# Nanobody design against a deazaflavin-dependent oxidoreductase

A binder at this site must cover nonpolar side chains while accommodating the glutamates and exposed backbone that lie among them. The target is a nitroreductase family deazaflavin-dependent oxidoreductase from the Terrabacteria group, and the binder is a 124-residue nanobody. All structures and binding outcomes here are computed predictions, with no measurements behind them.

Target sequence: MGLGSKLRIGWLYTINHSLNRLTGRWARQGSEHFSIVRTVGRKSGKTFETPIIVRPIEGGFVCELTYGPEVNWYRNLVAANGGEIVHNGVTTKIVGLEPMTTAEGIAAFTPFQRRVLRMLKRTHFVKLIAA

Starting nanobody: QVQLVESGGGLVQTGDSLRLSCAASGRSFSRYPLGWFRQAPGKERELVAAISSDGSDTYYADFAKGRFTISRDNAKNMLYLRMSSLKPEDTAVYYCAASLITDTIDEPRNYLYWGQGTQVTVSS

Predicted structure:
């Protein structure tokens, strides 16, 4: 993972935090910015929790692979054919993944997030399929 | 999730042709880019050919160009590899694989769903 990718990830998180502060709508928006993915390590067998950003859609969640396809939570989720997402305090069982086109994936995000994702030329979107 | 089962392997002679098939089950087959990989004894698994989800784009390794043809039938959930002018060095276990990444088909690390493989043996 290159330095440029790390900077893009930090910029995306900063935008979400700044947007929340600028609007002053803490109660409405705070819980939507972070989710936890729970996975079982494919090598260790241990449970891991990783903060990620997801967008709810019909049948599951959309996730953009900001760090690419080599990150541990993603590889663990694929190997176990699932895991759990904790979003807004609700735990959802994930039973699979499937590809999404850029157009489909971007559509799940807010208008501001879509502009950022397009500016950063993000193209790796995946659906996390809920039980 | 997608499940993949290869068939069509066997013992053939140098110069023969052979058609491998990969039957897929599970949801959304037409969404997955697909590829054929091979692994000879004692060697690393290598990408042979790949095809985009709608079939509009293909990739071939240098050793496969001009001899092998990848195709897919999304209505039947099938992936194919037609191999012609086979050589003993084509002897390997051939695997069908599916990727979760739609915009790049020639990156082996993106292929995360695999079949069990089918043996192809080419005699002198």
């Amino acid at each position: 993972m290159g330095l440029g990718s790390k900077l893009r990830i930090g910029w995306l998180y900063t935008i979400n935090h700044s947007l929340n502060r600028l609007t002053g709508r803490w109660a409405r928006q705070g819980s939507e910015h972070f989710s936890i993915v729970r996975t079982v390590g494919r090598k260790s067998g241990k449970t891991f929790e990783t903060p990620i950003i997801v967008r709810p859609i019909e049948g599951g969640f959309v996730c953009e692979l900001t760090y690419g396809p080599e990150v541990n939570w993603y590889r663990n989720l694929v190997a176990a054919n699932g895991g759990e997402i904790v979003h807004n305090g609700v735990t959802t069982k994930i039973v699979g993944l499937e590809p999404m086109t850029t157009a489909e994936g971007i559509a799940a995000f807010t208008p501001f997030q879509r502009r950022v994702l397009r500016m950063l030329k993000r193209t790796h979107f995946v659906k996390l399929i809920a039980a | 999730q997608v499940q993949l089962v290869e068939s069509g392997g066997g013992l053939v002679q140098t110069g023969d042709s052979l058609r491998l098939s990969c039957a897929a089950s599970g949801r959304s087959f037409s969404r997955y880019p697909l590829g054929w990989f091979r692994q000879a004894p004692g060697k690393e698994r290598e990408l042979v050919a790949a095809i985009s989800s709608d079939g509009s784009d293909t990739y071939y390794a240098d050793f496969a160009k001009g001899r092998f043809t990848i195709s897919r039938d999304n209505a039947k959930n099938m992936l194919y590899l037609r191999m012609s002018s086979l050589k003993p060095e084509d002897t390997a276990v051939y695997y069908c694989a599916a990727s979760l990444i739609t915009d790049t088909i020639d990156e082996p690390r993106n292929y995360l769903y695999w079949g069990q493989g089918t043996q192809v043996t080419v005699s002198s």

Numbering runs sequentially along each chain and follows no antibody scheme. Mutations are always in the binder and are made on the template, the best design so far.

Design 1. S28R, L100S and L112V change a CDR1 serine that hydrogen-bonds to target Glu98 and two CDR3 leucines. Binder Leu100 rests against target Tyr74 and Leu97 to Pro99, and Leu112 against target Tyr74, Arg75 and Val78. The combination is likely a setback. No reliable pose emerges. Lost nonpolar contact is a plausible cause, but no single mutation can be blamed.

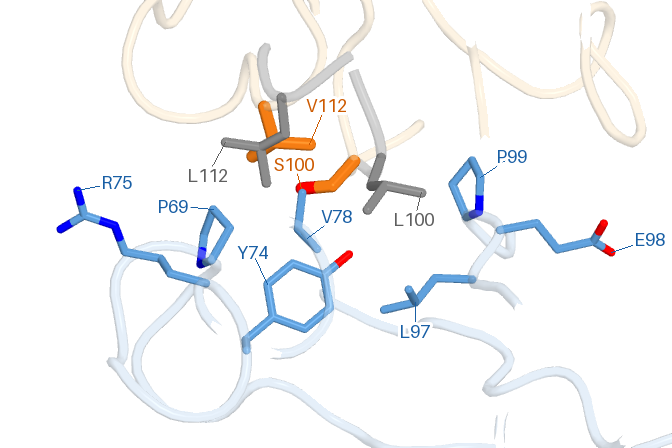
L100S and L112V near target Tyr74, Val78 and Leu97, with old side chains gray, new ones orange and target residues blue. Here and below, any dashes link polar atoms that lie close in one sampled model; a bond that most other predictions lack is treated as absent in the text.

Design 2. S52N, D103T, P108E and R109E alter two contact positions: binder Asp103 hydrogen-bonds to target Thr123 and His124, and Arg109 meets target Glu70. Binder Ser52 and Pro108 have no steady contacts. The change is predicted to hurt binding badly. The variant cannot be placed with confidence, perhaps because it brings two more glutamates to an acidic site.

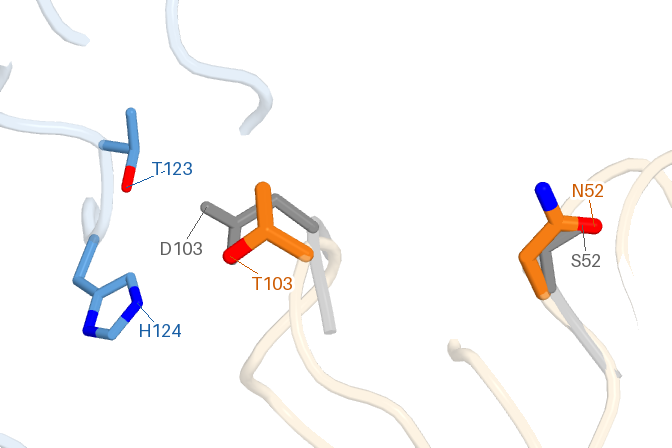
D103T and S52N, overlaid on the template's pose, with target Thr123 and His124.

Design 3. R31S, D103T and Y113H replace the CDR1 arginine that forms a salt bridge with target Glu104, the aspartate bonded to target Thr123 and His124, and a tyrosine on target Val78. The variant is predicted to bind the target worse. Its position is uncertain, though losing the salt bridge may contribute.

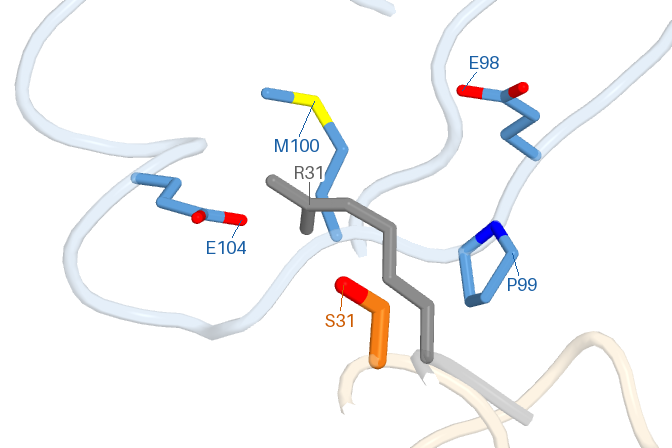
R31S with target Glu98, Pro99, Met100 and Glu104.

Design 4. Y32F, S99Y and L100E surround target Pro99. Binder Tyr32 lies against it and hydrogen-bonds to the backbone of target Leu97, binder Ser99 grazes it, and binder Leu100 reaches from it to target Tyr74. We'd expect binding to be much weaker than the template's. There is no dependable pose, but a carboxylate probably suits the leucine's largely nonpolar surroundings poorly.

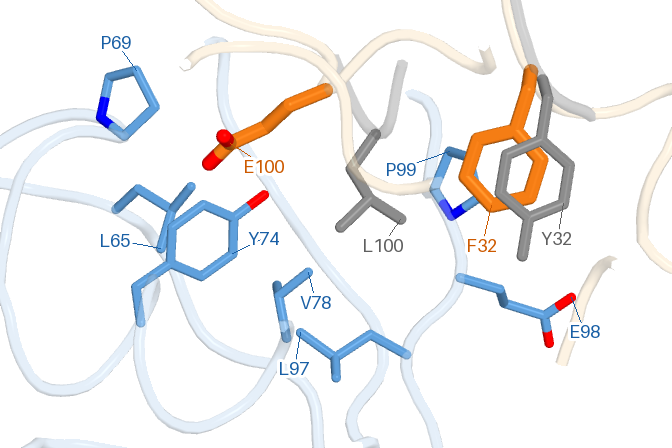
L100E and Y32F, overlaid on the template's pose, with target Tyr74, Leu97, Glu98 and Pro99.

Design 5. N110Y enlarges a CDR3 residue that only brushes target Pro69. It is likely a wash, and the template stays. The tyrosine lies against target Pro69 and His124 and hydrogen-bonds to the histidine, while binder Thr102 gains contact with target Pro99. These extra contacts bring no clear predicted gain.

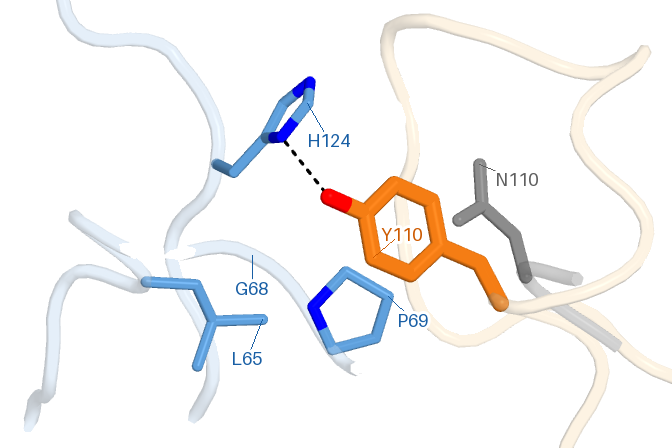
N110Y with target Leu65, Gly68, Pro69 and His124.

Design 6. S28L replaces the serine that hydrogen-bonds to target Glu98. The change is predicted to hurt binding. No convincing pose results. Leucine has no hydroxyl to offer the carboxylate, which may explain the loss.

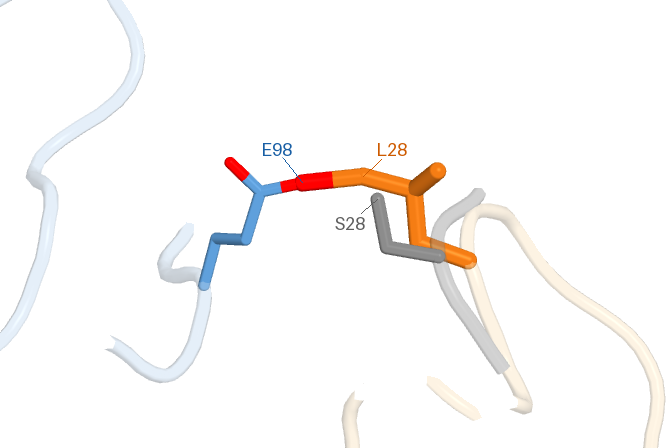
S28L with target Glu98.

Design 7. I101T, D103E and N110Y change CDR3 residues that respectively touch target His124, hydrogen-bond to target Thr123 and His124, and graze target Pro69. The variant is predicted to bind the target better and becomes the template. Binder Thr101 and Tyr110 both hydrogen-bond to target His124, binder Glu103 bonds to the side chain and backbone of target Thr102, and binder Arg31 gains a salt bridge to target Glu98. Since N110Y alone is neutral, the gain probably needs one or both of the other mutations, perhaps through a better polar fit around the histidine.

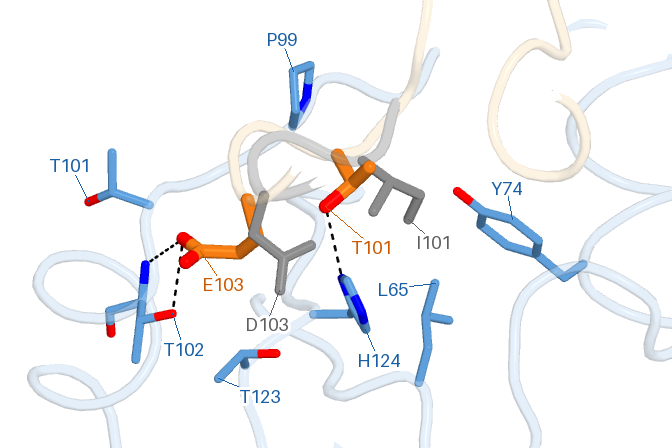
D103E and I101T with target Thr102, Thr123 and His124.

Design 8. R31L, Y32F, L100A and T102S all face one stretch of the target. The arginine pairs with target Glu98 and Glu104, the leucine touches target Leu97 and Glu98, and the tyrosine and threonine bond to the target backbone at Leu97 and Met100, respectively. We'd expect binding to be far weaker than the template's. Binder Ser102 keeps its backbone bond and Phe32 stays on target Pro99, but binder Leu31 forms no salt bridges and Ala100 touches only target Pro69. Lost charge pairing and packing are plausible causes.

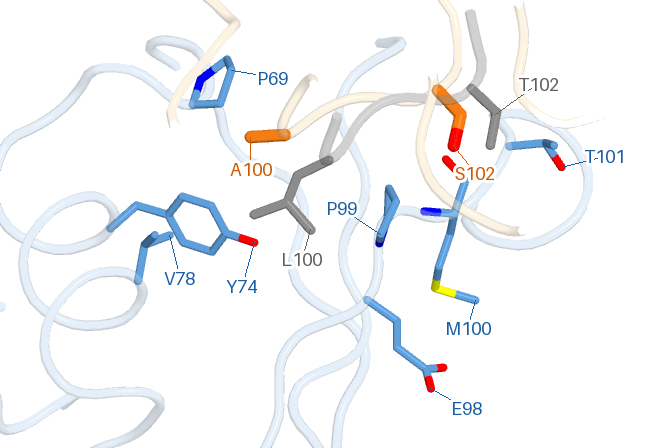
L100A and T102S with target Pro69, Pro99 and Met100.

Design 9. Y32F alone removes the hydroxyl that bonds to the backbone of target Leu97. It is likely an improvement and is carried forward. The ring still rests on target Glu98 and Pro99, and binder Gln1 now bonds to the target Leu97 backbone. That replacement may make the hydroxyl dispensable, although it does not fully explain a gain.

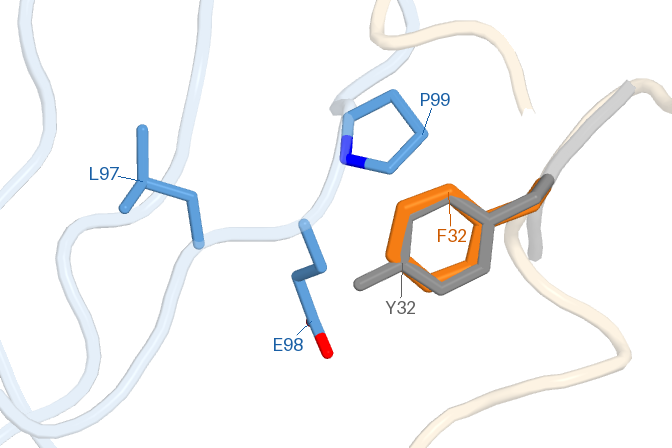
Y32F with target Leu97, Glu98 and Pro99.

Design 10. T104D, P108E and L112D add three acids to CDR3. Of the old residues, only the leucine has steady contacts, with target Tyr74 and Val78. The change is predicted to hurt binding severely. The binder finds no settled position, possibly because the target's glutamates repel the added charge.

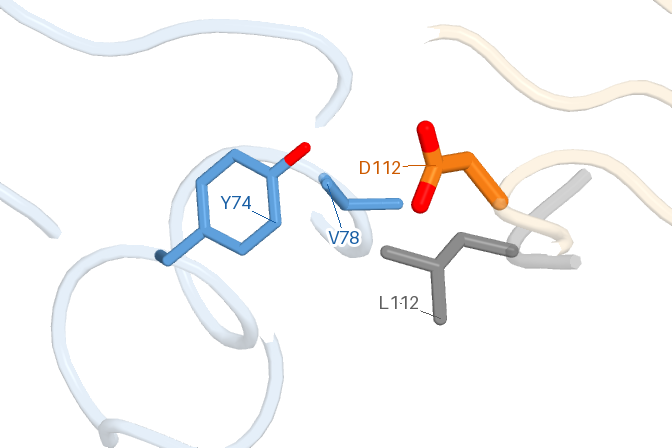
L112D, overlaid on the template's pose, with target Tyr74 and Val78.

Design 11. S99I puts a branched side chain in place of a serine that scarcely reaches target Pro99. The variant is predicted to bind the target much worse. Isoleucine makes no more contact than serine, and binder Thr102 loses its bond to the backbone of target Met100. The bulk may distort CDR3.

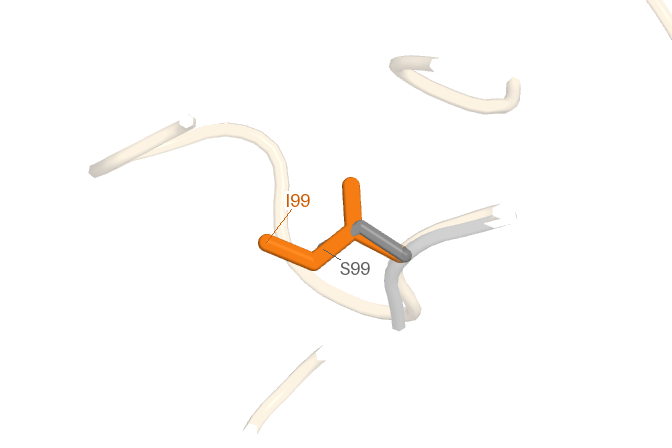
S99I, with no target residue close enough to be drawn.

Design 12. R31L, L100E and T101G replace the arginine paired with target Glu98 and Glu104, the leucine on target Leu97 and Glu98, and the threonine on target His124. We'd expect binding to fall far below the template's. The pose is unresolved, but removing a positive charge and adding a negative one near target Glu98 is probably unfavorable.

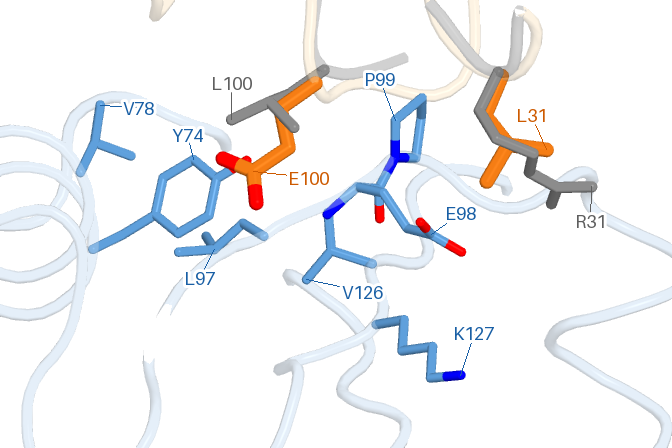
R31L and L100E, overlaid on the template's pose, with target Leu97, Glu98, Pro99 and Val126.

Design 13. S28T, E103D, D106Y and R109E affect the serine bonded to target Glu98, the glutamate on target Thr123, an aspartate without steady contacts, and the arginine on target Pro69. The change is expected to hurt binding greatly. No reliable complex emerges. The charge reversal is a suspect, though these four mutations cannot be separated here.

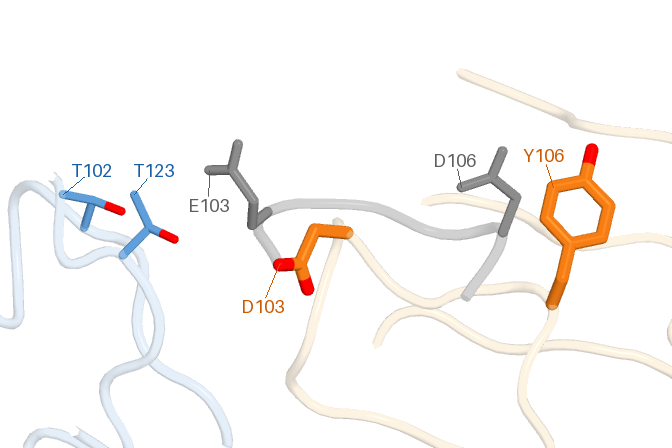
E103D and D106Y, overlaid on the template's pose, with target Thr102 and Thr123.

Design 14. L100W, E103H, R109W and Y113W install large rings in CDR3, where the old residues touch target Leu97 and Glu98, Thr123, Pro69 and Val78, respectively. The set is likely a major setback. The binder has no clear placement, and three tryptophans may be too bulky for this surface.

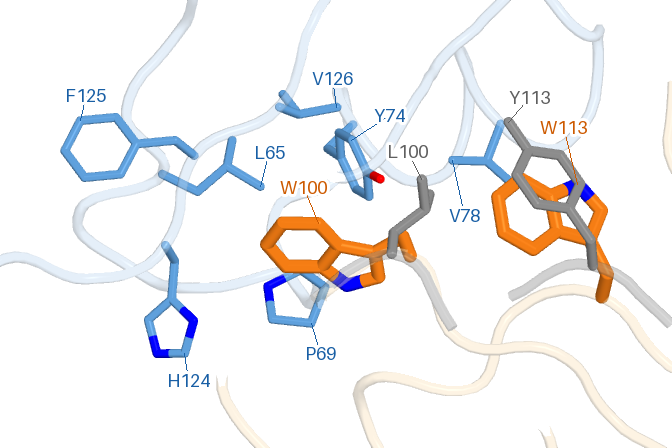
L100W and Y113W with target Tyr74, Val78, His124 and Val126.

Design 15. R109E alone reverses the charge of the residue lying against target Pro69. The variant is predicted to bind the target far worse. Its pose is uncertain, but repulsion from the adjacent target Glu70 is a reasonable inference. This mutation could also account for much of the loss in designs 2 and 13.

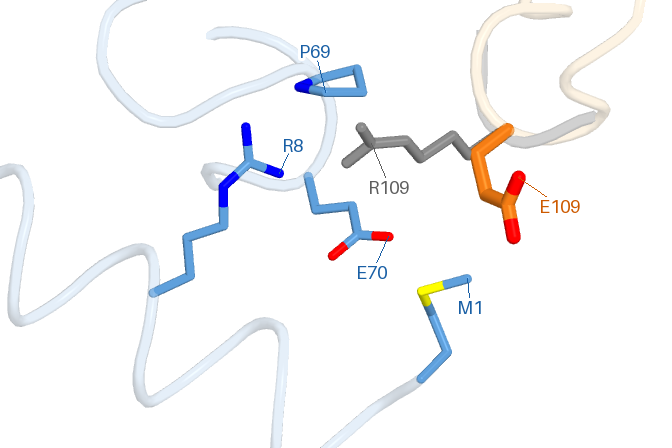
R109E, overlaid on the template's pose, with target Pro69 and Glu70.

Design 16. R27I, T102W and L112V change an arginine on target Ile129, a threonine that touches target Pro99 and bonds to the Met100 backbone, and the leucine on target Tyr74 and Val78. We'd expect much weaker binding than the template's. Without a trustworthy pose the cause is unclear, although tryptophan is unlikely to reproduce threonine's close backbone bond.

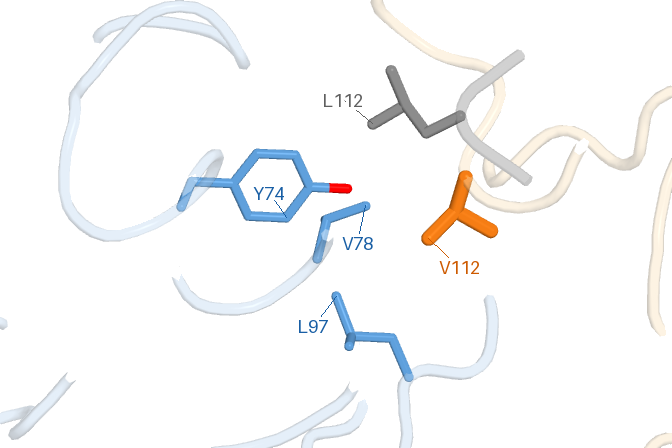
L112V with target Tyr74, Val78 and Leu97.

Design 17. T104D, E107K, P108E and L112D change three CDR3 residues without steady contacts and the leucine on target Tyr74 and Val78. The set is likely an improvement and becomes the template. Binder Asp104 hydrogen-bonds to target His124, and binder Asp112 bonds to target Tyr74 while still touching Val78. Binder Arg109 gains a salt bridge to target Glu70, and binder Leu100 reaches target Val126. Only E107K distinguishes this from design 10, yet binder Lys107, like Glu108, has no steady target contact. It may act by offsetting the added negative charge or by stabilizing the loop.

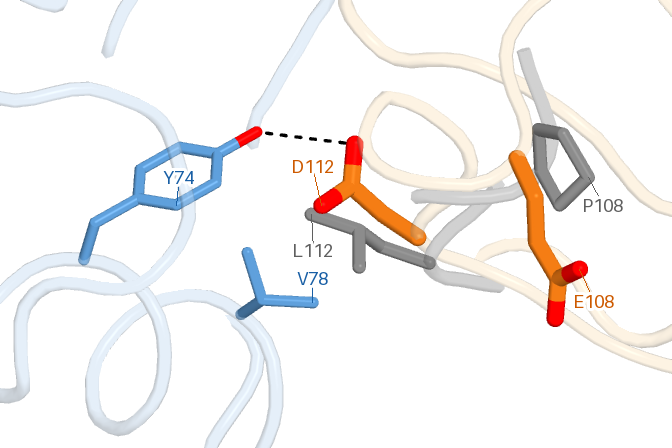
L112D and P108E with target Tyr74 and Val78.

Design 18. L100V, R109E and Y110R replace the leucine on target Leu97, Glu98 and Val126, the arginine paired with target Glu70, and the tyrosine on target Pro69 and His124. The change is predicted to hurt binding sharply. No firm pose is found. The result agrees with R109E alone, so it says little about the other two mutations.

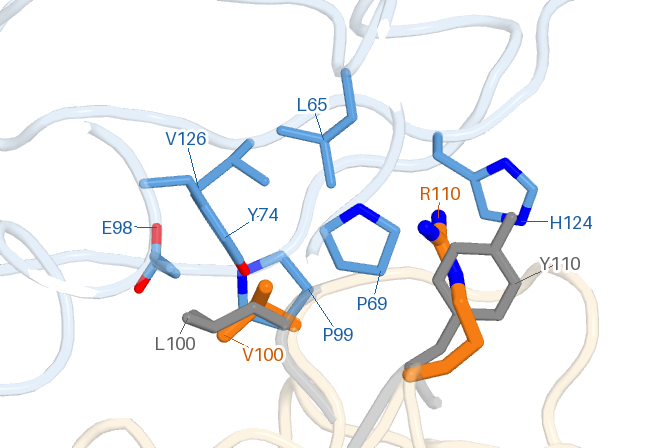
L100V and Y110R, overlaid on the template's pose, with target Pro69, Glu98, His124 and Val126.

Design 17 is the best overall and is predicted to bind far better than the starting nanobody, with a confidently modelled interface. It carries Y32F, I101T, D103E, T104D, E107K, P108E, N110Y and L112D.

Final nanobody: QVQLVESGGGLVQTGDSLRLSCAASGRSFSRFPLGWFRQAPGKERELVAAISSDGSDTYYADFAKGRFTISRDNAKNMLYLRMSSLKPEDTAVYYCAASLTTEDIDKERYYDYWGQGTQVTVSS

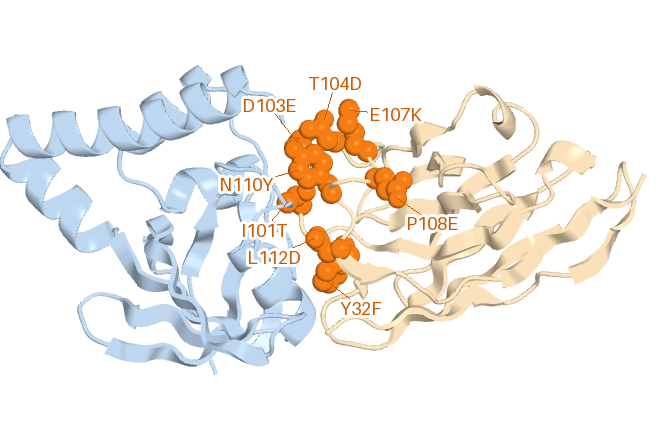
The final complex, with the target pale blue, the binder pale orange and side chains that differ from the start as orange spheres.

The predictions favor a binder that holds the target's Leu97 to Met100 stretch with both CDR1 and CDR3. In CDR1, that means serine at 28 for target Glu98, arginine at 31 for target Glu98 and Glu104, and phenylalanine at 32 for target Pro99. In CDR3, it means leucine at 100 for nonpolar packing, a small hydroxyl side chain at 102 for the target Met100 backbone, and a small residue at 99.

Around this center, they favor binder Arg109 beside target Glu70, and binder Thr101, Glu103, Asp104 and Tyr110 around target Thr123 and His124. Binder Asp112 and Tyr113 cover the patch formed by target Tyr74 and Val78. Most of these preferences come from grouped mutations, and the acids at binder positions 104, 108 and 112 are favored only in the company of Lys107. The clearest things to avoid in the binder, as modelled, are glutamate at 109, isoleucine at 99, leucine at 28, and several new acids in CDR3 without a compensating charge.